Substitutions in a two-helix minibinder for an IraD/Gp25-like domain-containing protein

The site on this IraD/Gp25-like domain-containing protein poses a problem of mixed chemistry. Nonpolar side chains from helices, strands and loops lie among charged groups and exposed backbone. A binder has to cover the oily parts while offering partners to any polar atoms it takes away from water. The starting minibinder, 73 residues long, lays two helices across this surface. All structures and binding effects described here are predicted by computation, and none has been measured in a laboratory.

Target sequence: MDDLKDLMDSNTFLGRGWNFPPTLTEDGVEMVTYEQDIEQSLHVLFSTSPGERVNRYEYGCPLRRYAFEPITAETTIRMRNDITRAVTLFEPRILLEEVSFEERVDEGLLLIRLTYTVIRTNNRNNMVYPFYLNEGTNV

Starting binder sequence: DDEEEEELKELIKAARELYEEFLEARRDLAEELEEKDDDDEFEESFDGIMDIQKPLWAILKQIRYLQREIKKQ

Computed backbone of the complex, before any changes:
């Protein structure tokens, strides 16, 4: 009986044997903070360009290279691959399910929408990352 | 249902094992990056990590399904 209740509780799903990187309590307030920390981590990841070194394992996501390219099906395939690689390497707390793109031409903006599962809790979350296509032009 | 509960336990065990395997594969790749100058070798290692993630994702979805079915009882 108690084993089944533990299996059903999303706050304890994988938590007992898993301890990276936060040491979280299991109450709901701390779980919201855990998931918010993941979202903040993703935001930092996407806003950080990798260094100028040859290695592909440097922290960051190389989105800045697309600021001067037209947004096409080919470009979005490359962006999706870059995002997937960065998330897989640098945010192991989630499984990335979907990346989609919505262009806001009037604003010079590309909305990058992510859907992911938080592995420890098995909760499905999403976020939107705004990417400004014309940063630095004329200003 | 006892069959659903036993299946759920087996799936959670499998998910934990795959996640530990994923973390190990990711760690191994990070340790070997200095040796992998060839993009093709890196991509093969990365594809191996993705091959672990795919079944993990499927298992997590099935676990959510079973949790809902058991909760309906």
């Amino acid at each position: 009986m108690d084993d089944l209740k533990d299996l059903m509780d999303s706050n304890t799903f994988l938590g007992r044997g898993w301890n990276f990187p936060p040491t979280l309590t299991e109450d709901g307030v701390e779980m919201v903070t855990y998931e918010q920390d993941i979202e903040q981590s993703l935001h930092v990841l996407f806003s950080t360009s990798p260094g100028e070194r040859v290695n592909r394992y440097e922290y960051g996501c190389p989105l800045r290279r697309y600021a001067f390219e037209p947004i096409t099906a080919e470009t979005t395939i490359r962006m999706r691959n870059d995002i997937t690689r960065a998330v897989t390497l640098f945010e192991p707390r989630i499984l990335l399910e979907e990346v989609s793109f919505e262009e806001r031409v009037d604003e010079g903006l590309l909305l990058i929408r992510l859907t992911y599962t938080v592995i420890r809790t098995n909760n499905r979350n999403n976020m939107v990352y705004p990417f400004y296509l014309n940063e630095g032009t004329n200003v | 249902d006892d069959e659903e509960e036993e299946e759920l336990k087996e799936l959670i065990k499998a998910a934990r094992e795959l996640y530990e395997e994923f973390l190990e594969a990711r760690r191994d790749l990070a340790e070997e990056l200095e040796e992998k100058d060839d993009d093709d070798e890196f991509e093969e290692s990365f594809d191996g990590i993705m091959d672990i993630q795919k079944p993990l994702w499927a298992i997590l979805k099935q676990i959510r399904y079973l949790q809902r079915e058991i909760k309906k009882q």

Each variant is made from, and compared with, the best design so far, which at first is the starting binder. Substitutions are always in the binder, and target residues are identified as such.

Variant 1. L56E replaces a leucine in the second helix that packs against L95, on a target strand. Computed binding goes down sharply, and the substitution is dropped. No reliable pose emerges, so there are no new contacts to inspect. A likely reason is that a carboxylate pressed against a leucine gives up its water and gains no polar partner.

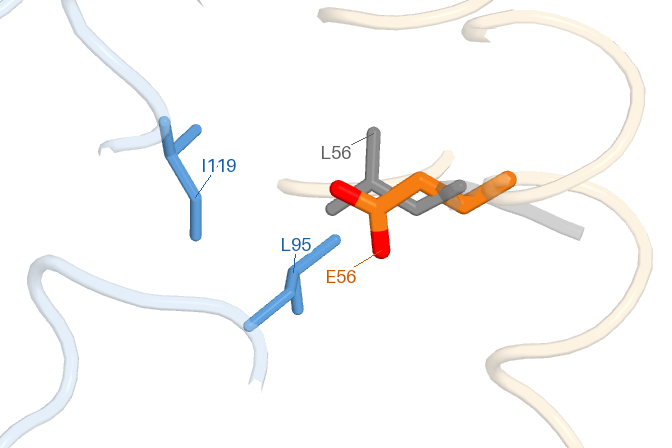
L56E overlaid on the earlier pose near target L95 and I119, with the old side chain gray, the new one orange and target residues blue. Here and below, any dashes link polar atoms that lie close in one sampled model; only those that persist from model to model count as bonds in the text.

Variant 2. Q53W changes a glutamine one turn away, which also rests on target L95. This is expected to hurt badly, and Q53 stays. The model cannot place the variant with confidence. Tryptophan might seem a natural partner for leucine, but its rigid double ring may need more room than this spot offers.

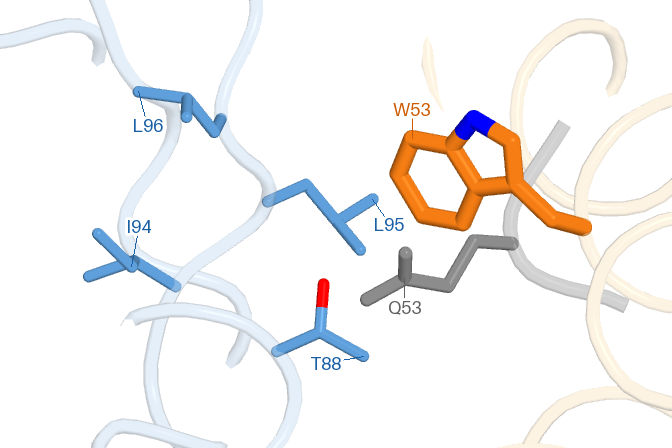
Q53W overlaid on the earlier pose, with target T88, I94, L95 and L96.

Variant 3. L56K puts a positive charge in place of the leucine that meets target L95. Computed binding falls steeply, again without a dependable pose. Since charges of both signs fare poorly here, the position probably needs a nonpolar side chain, and the leucine is kept.

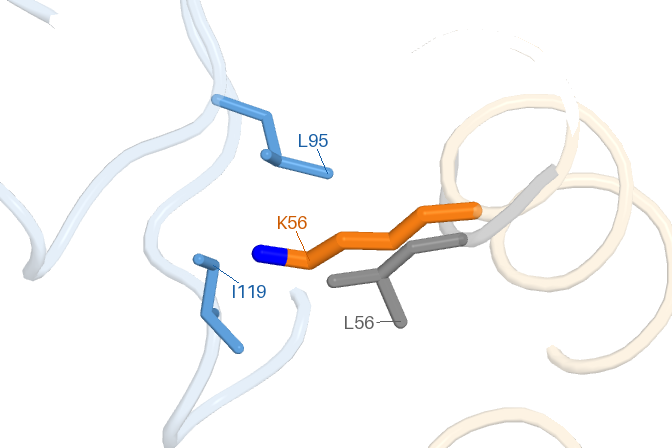
L56K overlaid on the earlier pose, with target L95 and I119.

Variant 4. F22S removes an aromatic ring in the first helix that lies against target P92. Computed binding goes down, so F22 remains. The serine makes no lasting contact and the binder shifts. Binder R16 and Y19 pick up target F20, while E5, K9 and I12 lose their packing on target L4 and L7. Serine is probably too short to support the helix over the proline.

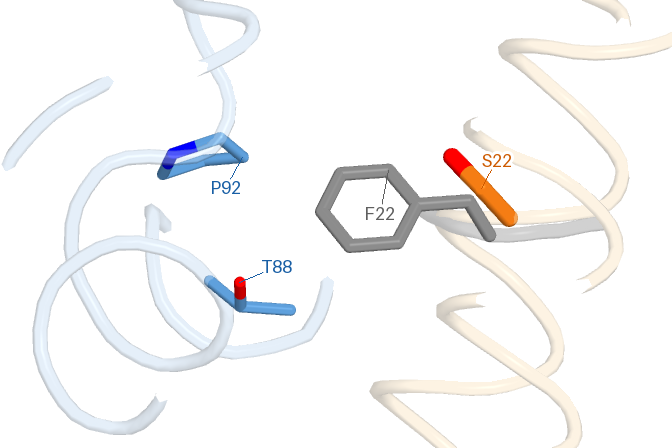
F22S with target T88 and P92.

Variant 5. I49N and L56K are made together in the second helix, where I49 only grazes target T88 and L56 packs on target L95. The pair is expected to hurt greatly and is set aside. No trustworthy pose is found. L56K does the same alone, so this reveals little about the asparagine, except that it offers no rescue.

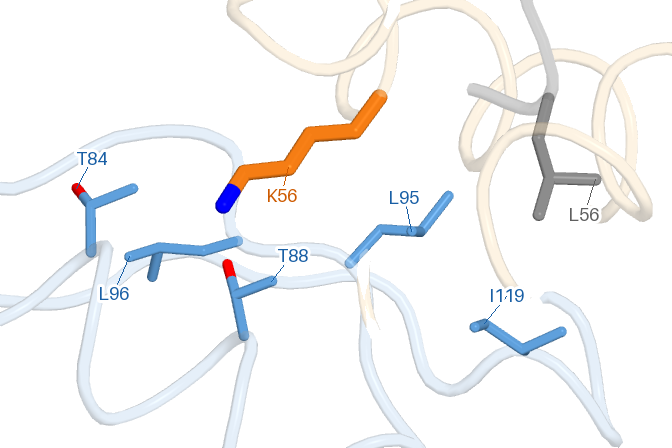
L56K overlaid on the earlier pose, with target T84, T88, L95, L96 and I119.

Variant 6. L33E and W57L change one residue in each helix. Binder L33 packs on target Y57, while binder W57 covers target L95 and E97 and hydrogen-bonds to the latter. Computed binding goes up, and this becomes the best design so far, with both substitutions carried forward. E33 still touches target Y57 and adds a salt bridge and a backbone hydrogen bond with target R56. L57 keeps the tryptophan's packing partners without its hydrogen bond, and binder K61 now pairs with target E97. Binder M50 also reaches target T84, though F42 leaves target R85. The new charge pairs or an easier fit for the leucine could explain the gain, but neither substitution is tested alone.

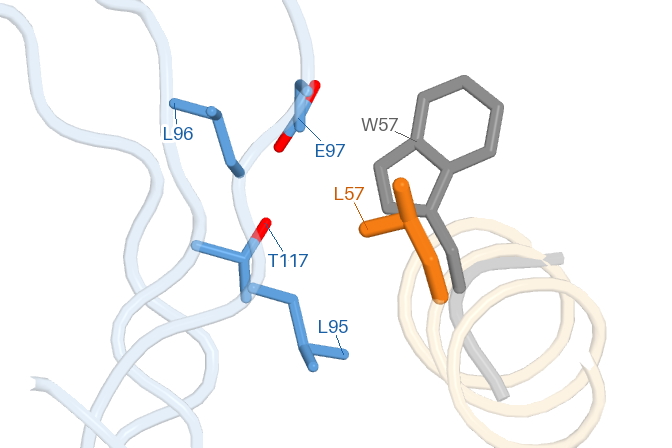
W57L with target L95, L96, E97 and T117.

Variant 7. R64Q replaces an arginine that, in the best design so far, forms a salt bridge with target E97, hydrogen-bonds to target T117, and meets both the side chain and backbone of target N122. Computed binding drops sharply, and the arginine is retained. Glutamine preserves only the bond to the N122 backbone. Shorter and with fewer hydrogen-bond donors, it probably cannot serve several partners at once.

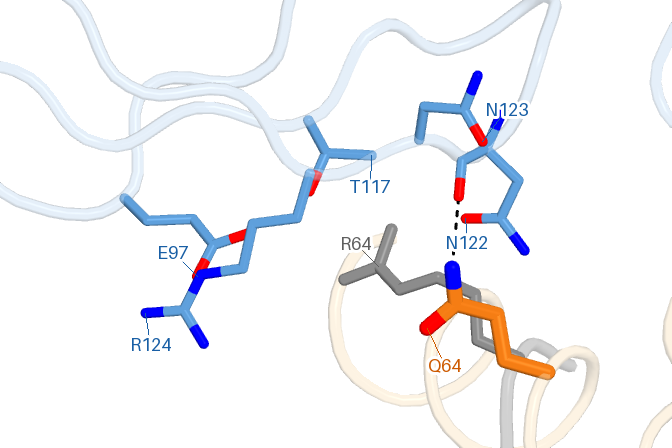
R64Q with target E97, T117, N122, N123 and R124.

Variant 8. F22R exchanges the ring on target P92 for a long, charged side chain. Computed binding is about the same, and the substitution is not adopted. The arginine hydrogen-bonds to the backbone of P92. That bond may make up for the lost packing, through a reach that serine lacks.

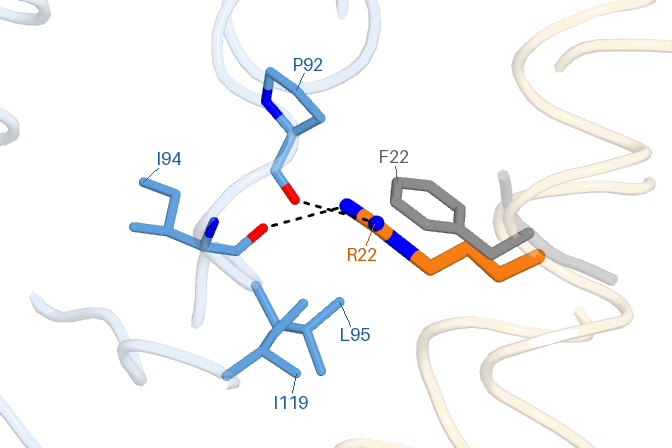
F22R with target P92, I94, L95 and I119.

Variant 9. D38E lengthens a binder loop residue with no regular target contact, and R64Y replaces the arginine linking target E97, T117 and N122. Together they are expected to hurt severely, and both are discarded. The binder has no well-defined pose. Given the result with glutamine, losing the arginine's hydrogen bonds is the likelier cause, although D38E cannot be excluded.

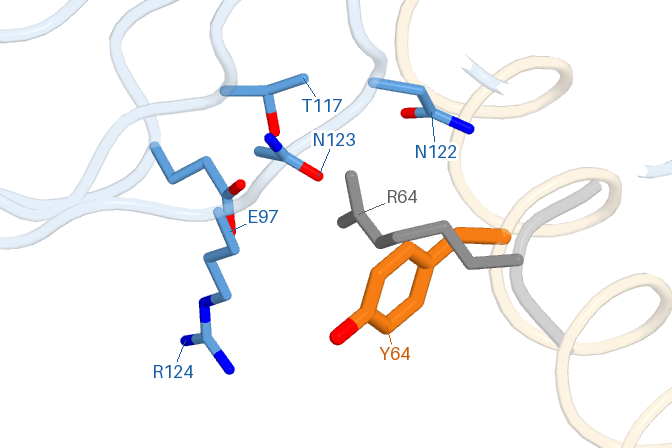
R64Y overlaid on the earlier pose, with target E97, T117, N122, N123 and R124.

Variant 10. I12E and R26M both fall in the first helix. I12 packs on target L7 and F13, while R26 touches target P92 and hydrogen-bonds to the backbone of target T88 and L89. Computed binding goes down a long way, and neither is kept. In a shifted pose, E12 lies against target F20, M26 touches target M8 and L89, and binder R64 loses its salt bridge. Methionine cannot donate the arginine's hydrogen bonds, a plausible cause that this pair does not isolate.

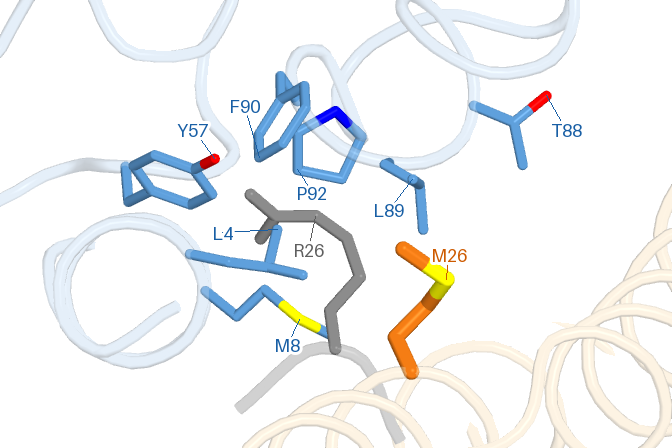
R26M with target L4, M8, Y57, T88, L89, F90 and P92.

Variant 11. R16A removes an arginine that hydrogen-bonds to the backbone of target F13, and K61R alters the residue paired with target E97. The combination is expected to hurt and is left behind. A16 packs on target W18, R61 maintains the salt bridge, and binder contacts with target Y57 and T84 disappear. The missing backbone bond may matter most, though the two effects are not separated.

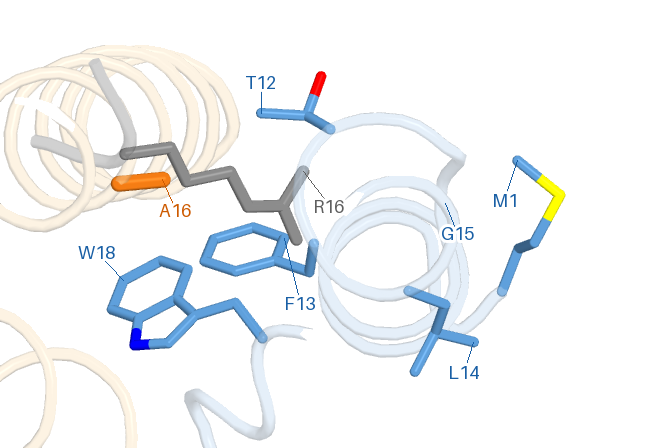
R16A with target M1, T12, F13, L14, G15 and W18.

Variant 12. L60F enlarges a leucine that packs on target F13 and N122 and whose backbone hydrogen-bonds to N122. Computed binding goes down, so L60 stays. The phenylalanine keeps its N122 contacts and reaches target L95, T117 and I119, but leaves F13. The pose shifts, and binder R64 parts from target E97. The ring seems to win its new neighbors by displacing the binder from a better fit.

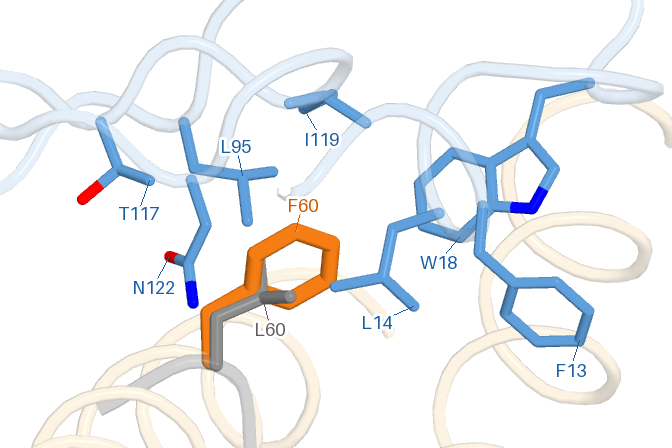
L60F with target F13, L14, W18, L95, T117, I119 and N122.

Variant 13. A30L enlarges an alanine in the first helix that touches target Y57. This is expected to help, and it joins L33E and W57L in the best design so far. The leucine packs on target F90. Binder Y19, R26 and F42 gain packing on target W18, L89 and R85, respectively, while R26 gives up its bond to the target T88 backbone. Leucine suits a helix and probably covers aromatic surface that alanine is too small to reach.

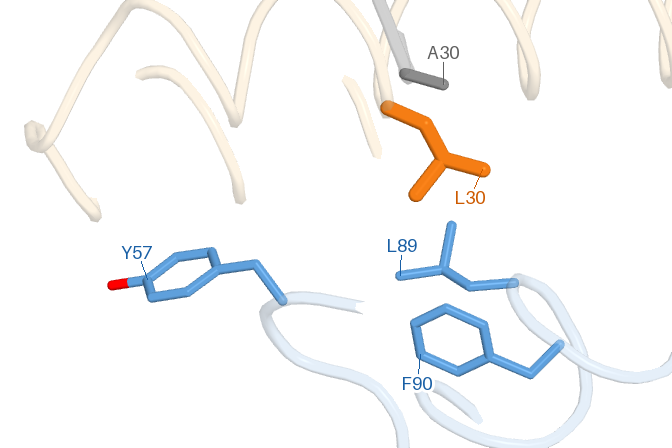
A30L with target Y57, L89 and F90.

Variant 14. K61R is now made alone, at the lysine that forms a salt bridge with target E97. Computed binding holds roughly level, and the lysine is kept. Arginine makes the same bridge, so either positive group appears to serve. This points toward R16A as the trouble in variant 11, although the parent design has since changed.

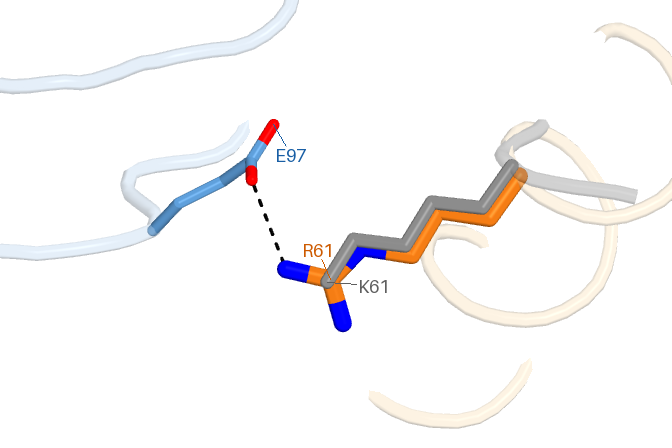
K61R with target E97.

Variant 15. I63Y and R64S replace neighbors in the second helix. I63 packs on target F13, and R64 hydrogen-bonds to target T117 and N122. Computed binding declines, and both are passed over. Y63 merely brushes target W18 and N122, and S64 keeps a hydrogen bond only to N122. Binder R16 and L60 also lose contact with target F13. A looser hold on that loop and fewer hydrogen bonds at position 64 could both contribute.

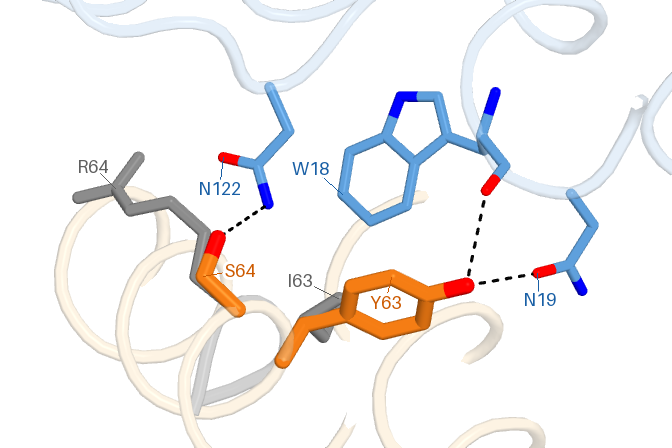
R64S and I63Y with target W18, N19 and N122, the old binder overlaid on the new pose.

Variant 16. I52V trims one carbon from a second-helix residue that has no persistent contact with the target. Computed binding is essentially unchanged, and I52 remains. Valine makes no regular contact either, which probably explains the tolerance. Binder I70 loses its packing on target L4 at no evident cost.

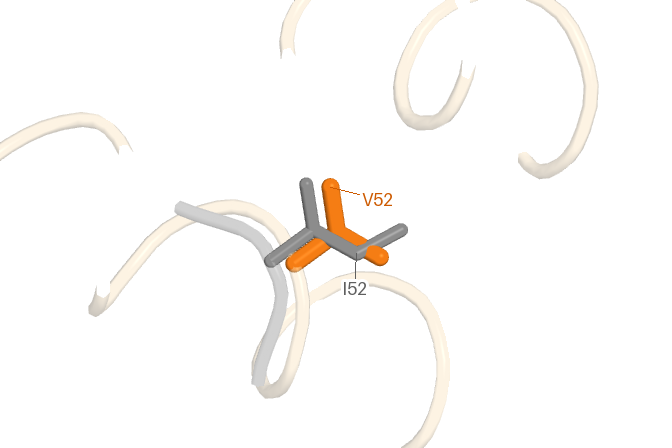
I52V, with no target residue close enough to be drawn.

Variant 17. F22R and L56Q replace the side chains resting on target P92 and L95, respectively. The pair is expected to hurt heavily and is not kept. No convincing pose is obtained. Even uncharged glutamine may be too polar for position 56, but F22R could share the responsibility.

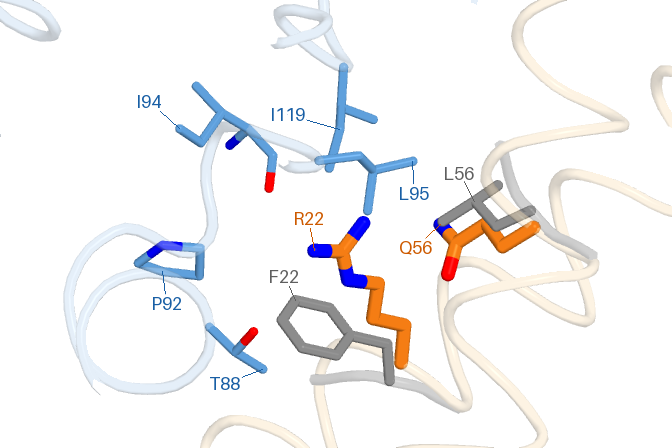
F22R and L56Q overlaid on the earlier pose, with target T88, P92, I94, L95 and I119.

Variant 18. F22R and K61R place arginines at the residue that packs on target P92 and the one that pairs with target E97. Computed binding goes down sharply, and both are dropped. The pose is too uncertain to interpret, and the earlier contacts do not explain the result. Each substitution is neutral alone, though F22R was tested before A30L was added. Tolerance evidently need not carry over to a new combination, which also weakens the case against L56Q.

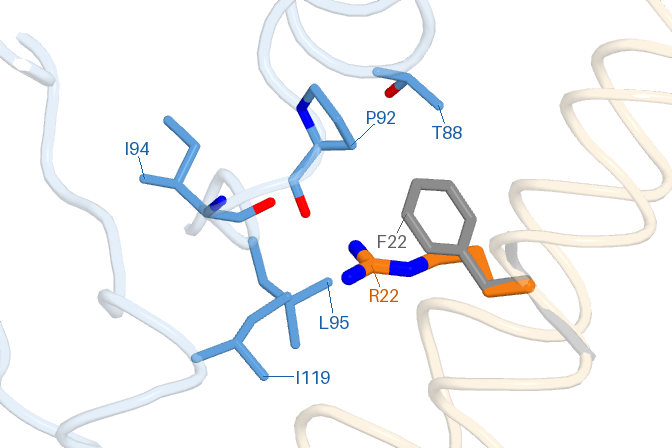
F22R overlaid on the earlier pose, with target T88, P92, I94, L95 and I119.

Variant 19. E5R and I12E lie early in the first helix, where E5 packs on target L4 and I12 on target F13. Computed binding changes little, and neither is adopted. The new residues make no stable target contacts, the pose shifts, and binder L8 and K9 leave target L7. This end of the helix may contribute little. Unless E5R compensates for I12E, the result also points to R26M as the main problem in variant 10.

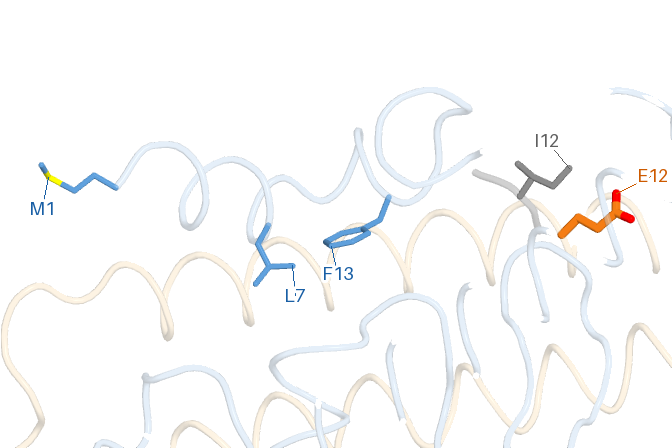
I12E with target M1, L7 and F13.

The best design overall is variant 13, carrying A30L, L33E and W57L. Its computed binding is far better than that of the starting binder, and its interface is predicted with confidence.

Final binder sequence: DDEEEEELKELIKAARELYEEFLEARRDLLEEEEEKDDDDEFEESFDGIMDIQKPLLAILKQIRYLQREIKKQ

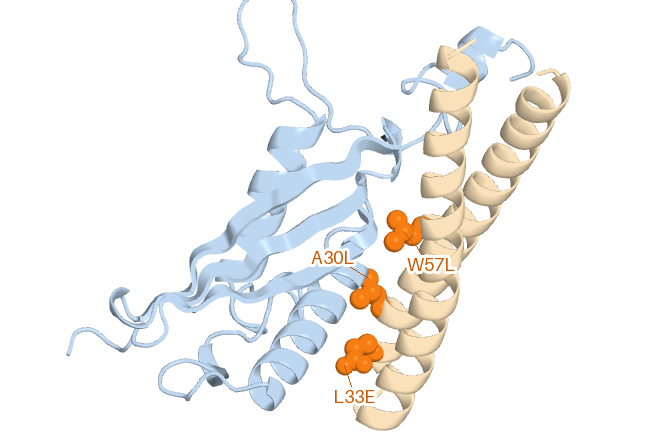
The whole final complex, with the target pale blue, the binder pale orange and the side chains that differ from the start as orange spheres.

The predictions favor nonpolar side chains of moderate size on this target's oily patches: binder L56 against target L95, L60 against target F13, I119 and N122, and L30 against target F90. Binder F22 on target P92 is the safest of the residues tried there. L57 and E33 are favored as a pair, although E33 has no steady contact in the final model.

Around this packing, the predictions favor long hydrogen-bond donors. The clearest case is binder R64, which reaches target T117 and N122. Binder R16 and R26 appear useful against the target backbone at F13 and L89, on the weaker evidence of paired substitutions. Position 61 can meet target E97 with lysine or, as a lone change, arginine.

The changes to avoid, according to the predictions, are charge at binder position 56, large rings at 53 or 60, serine at 22, loss of the arginine at 64, and arginines at 22 and 61 together. Extra bulk is expected to help where it reaches uncovered nonpolar surface, and to hurt where it disturbs an existing fit.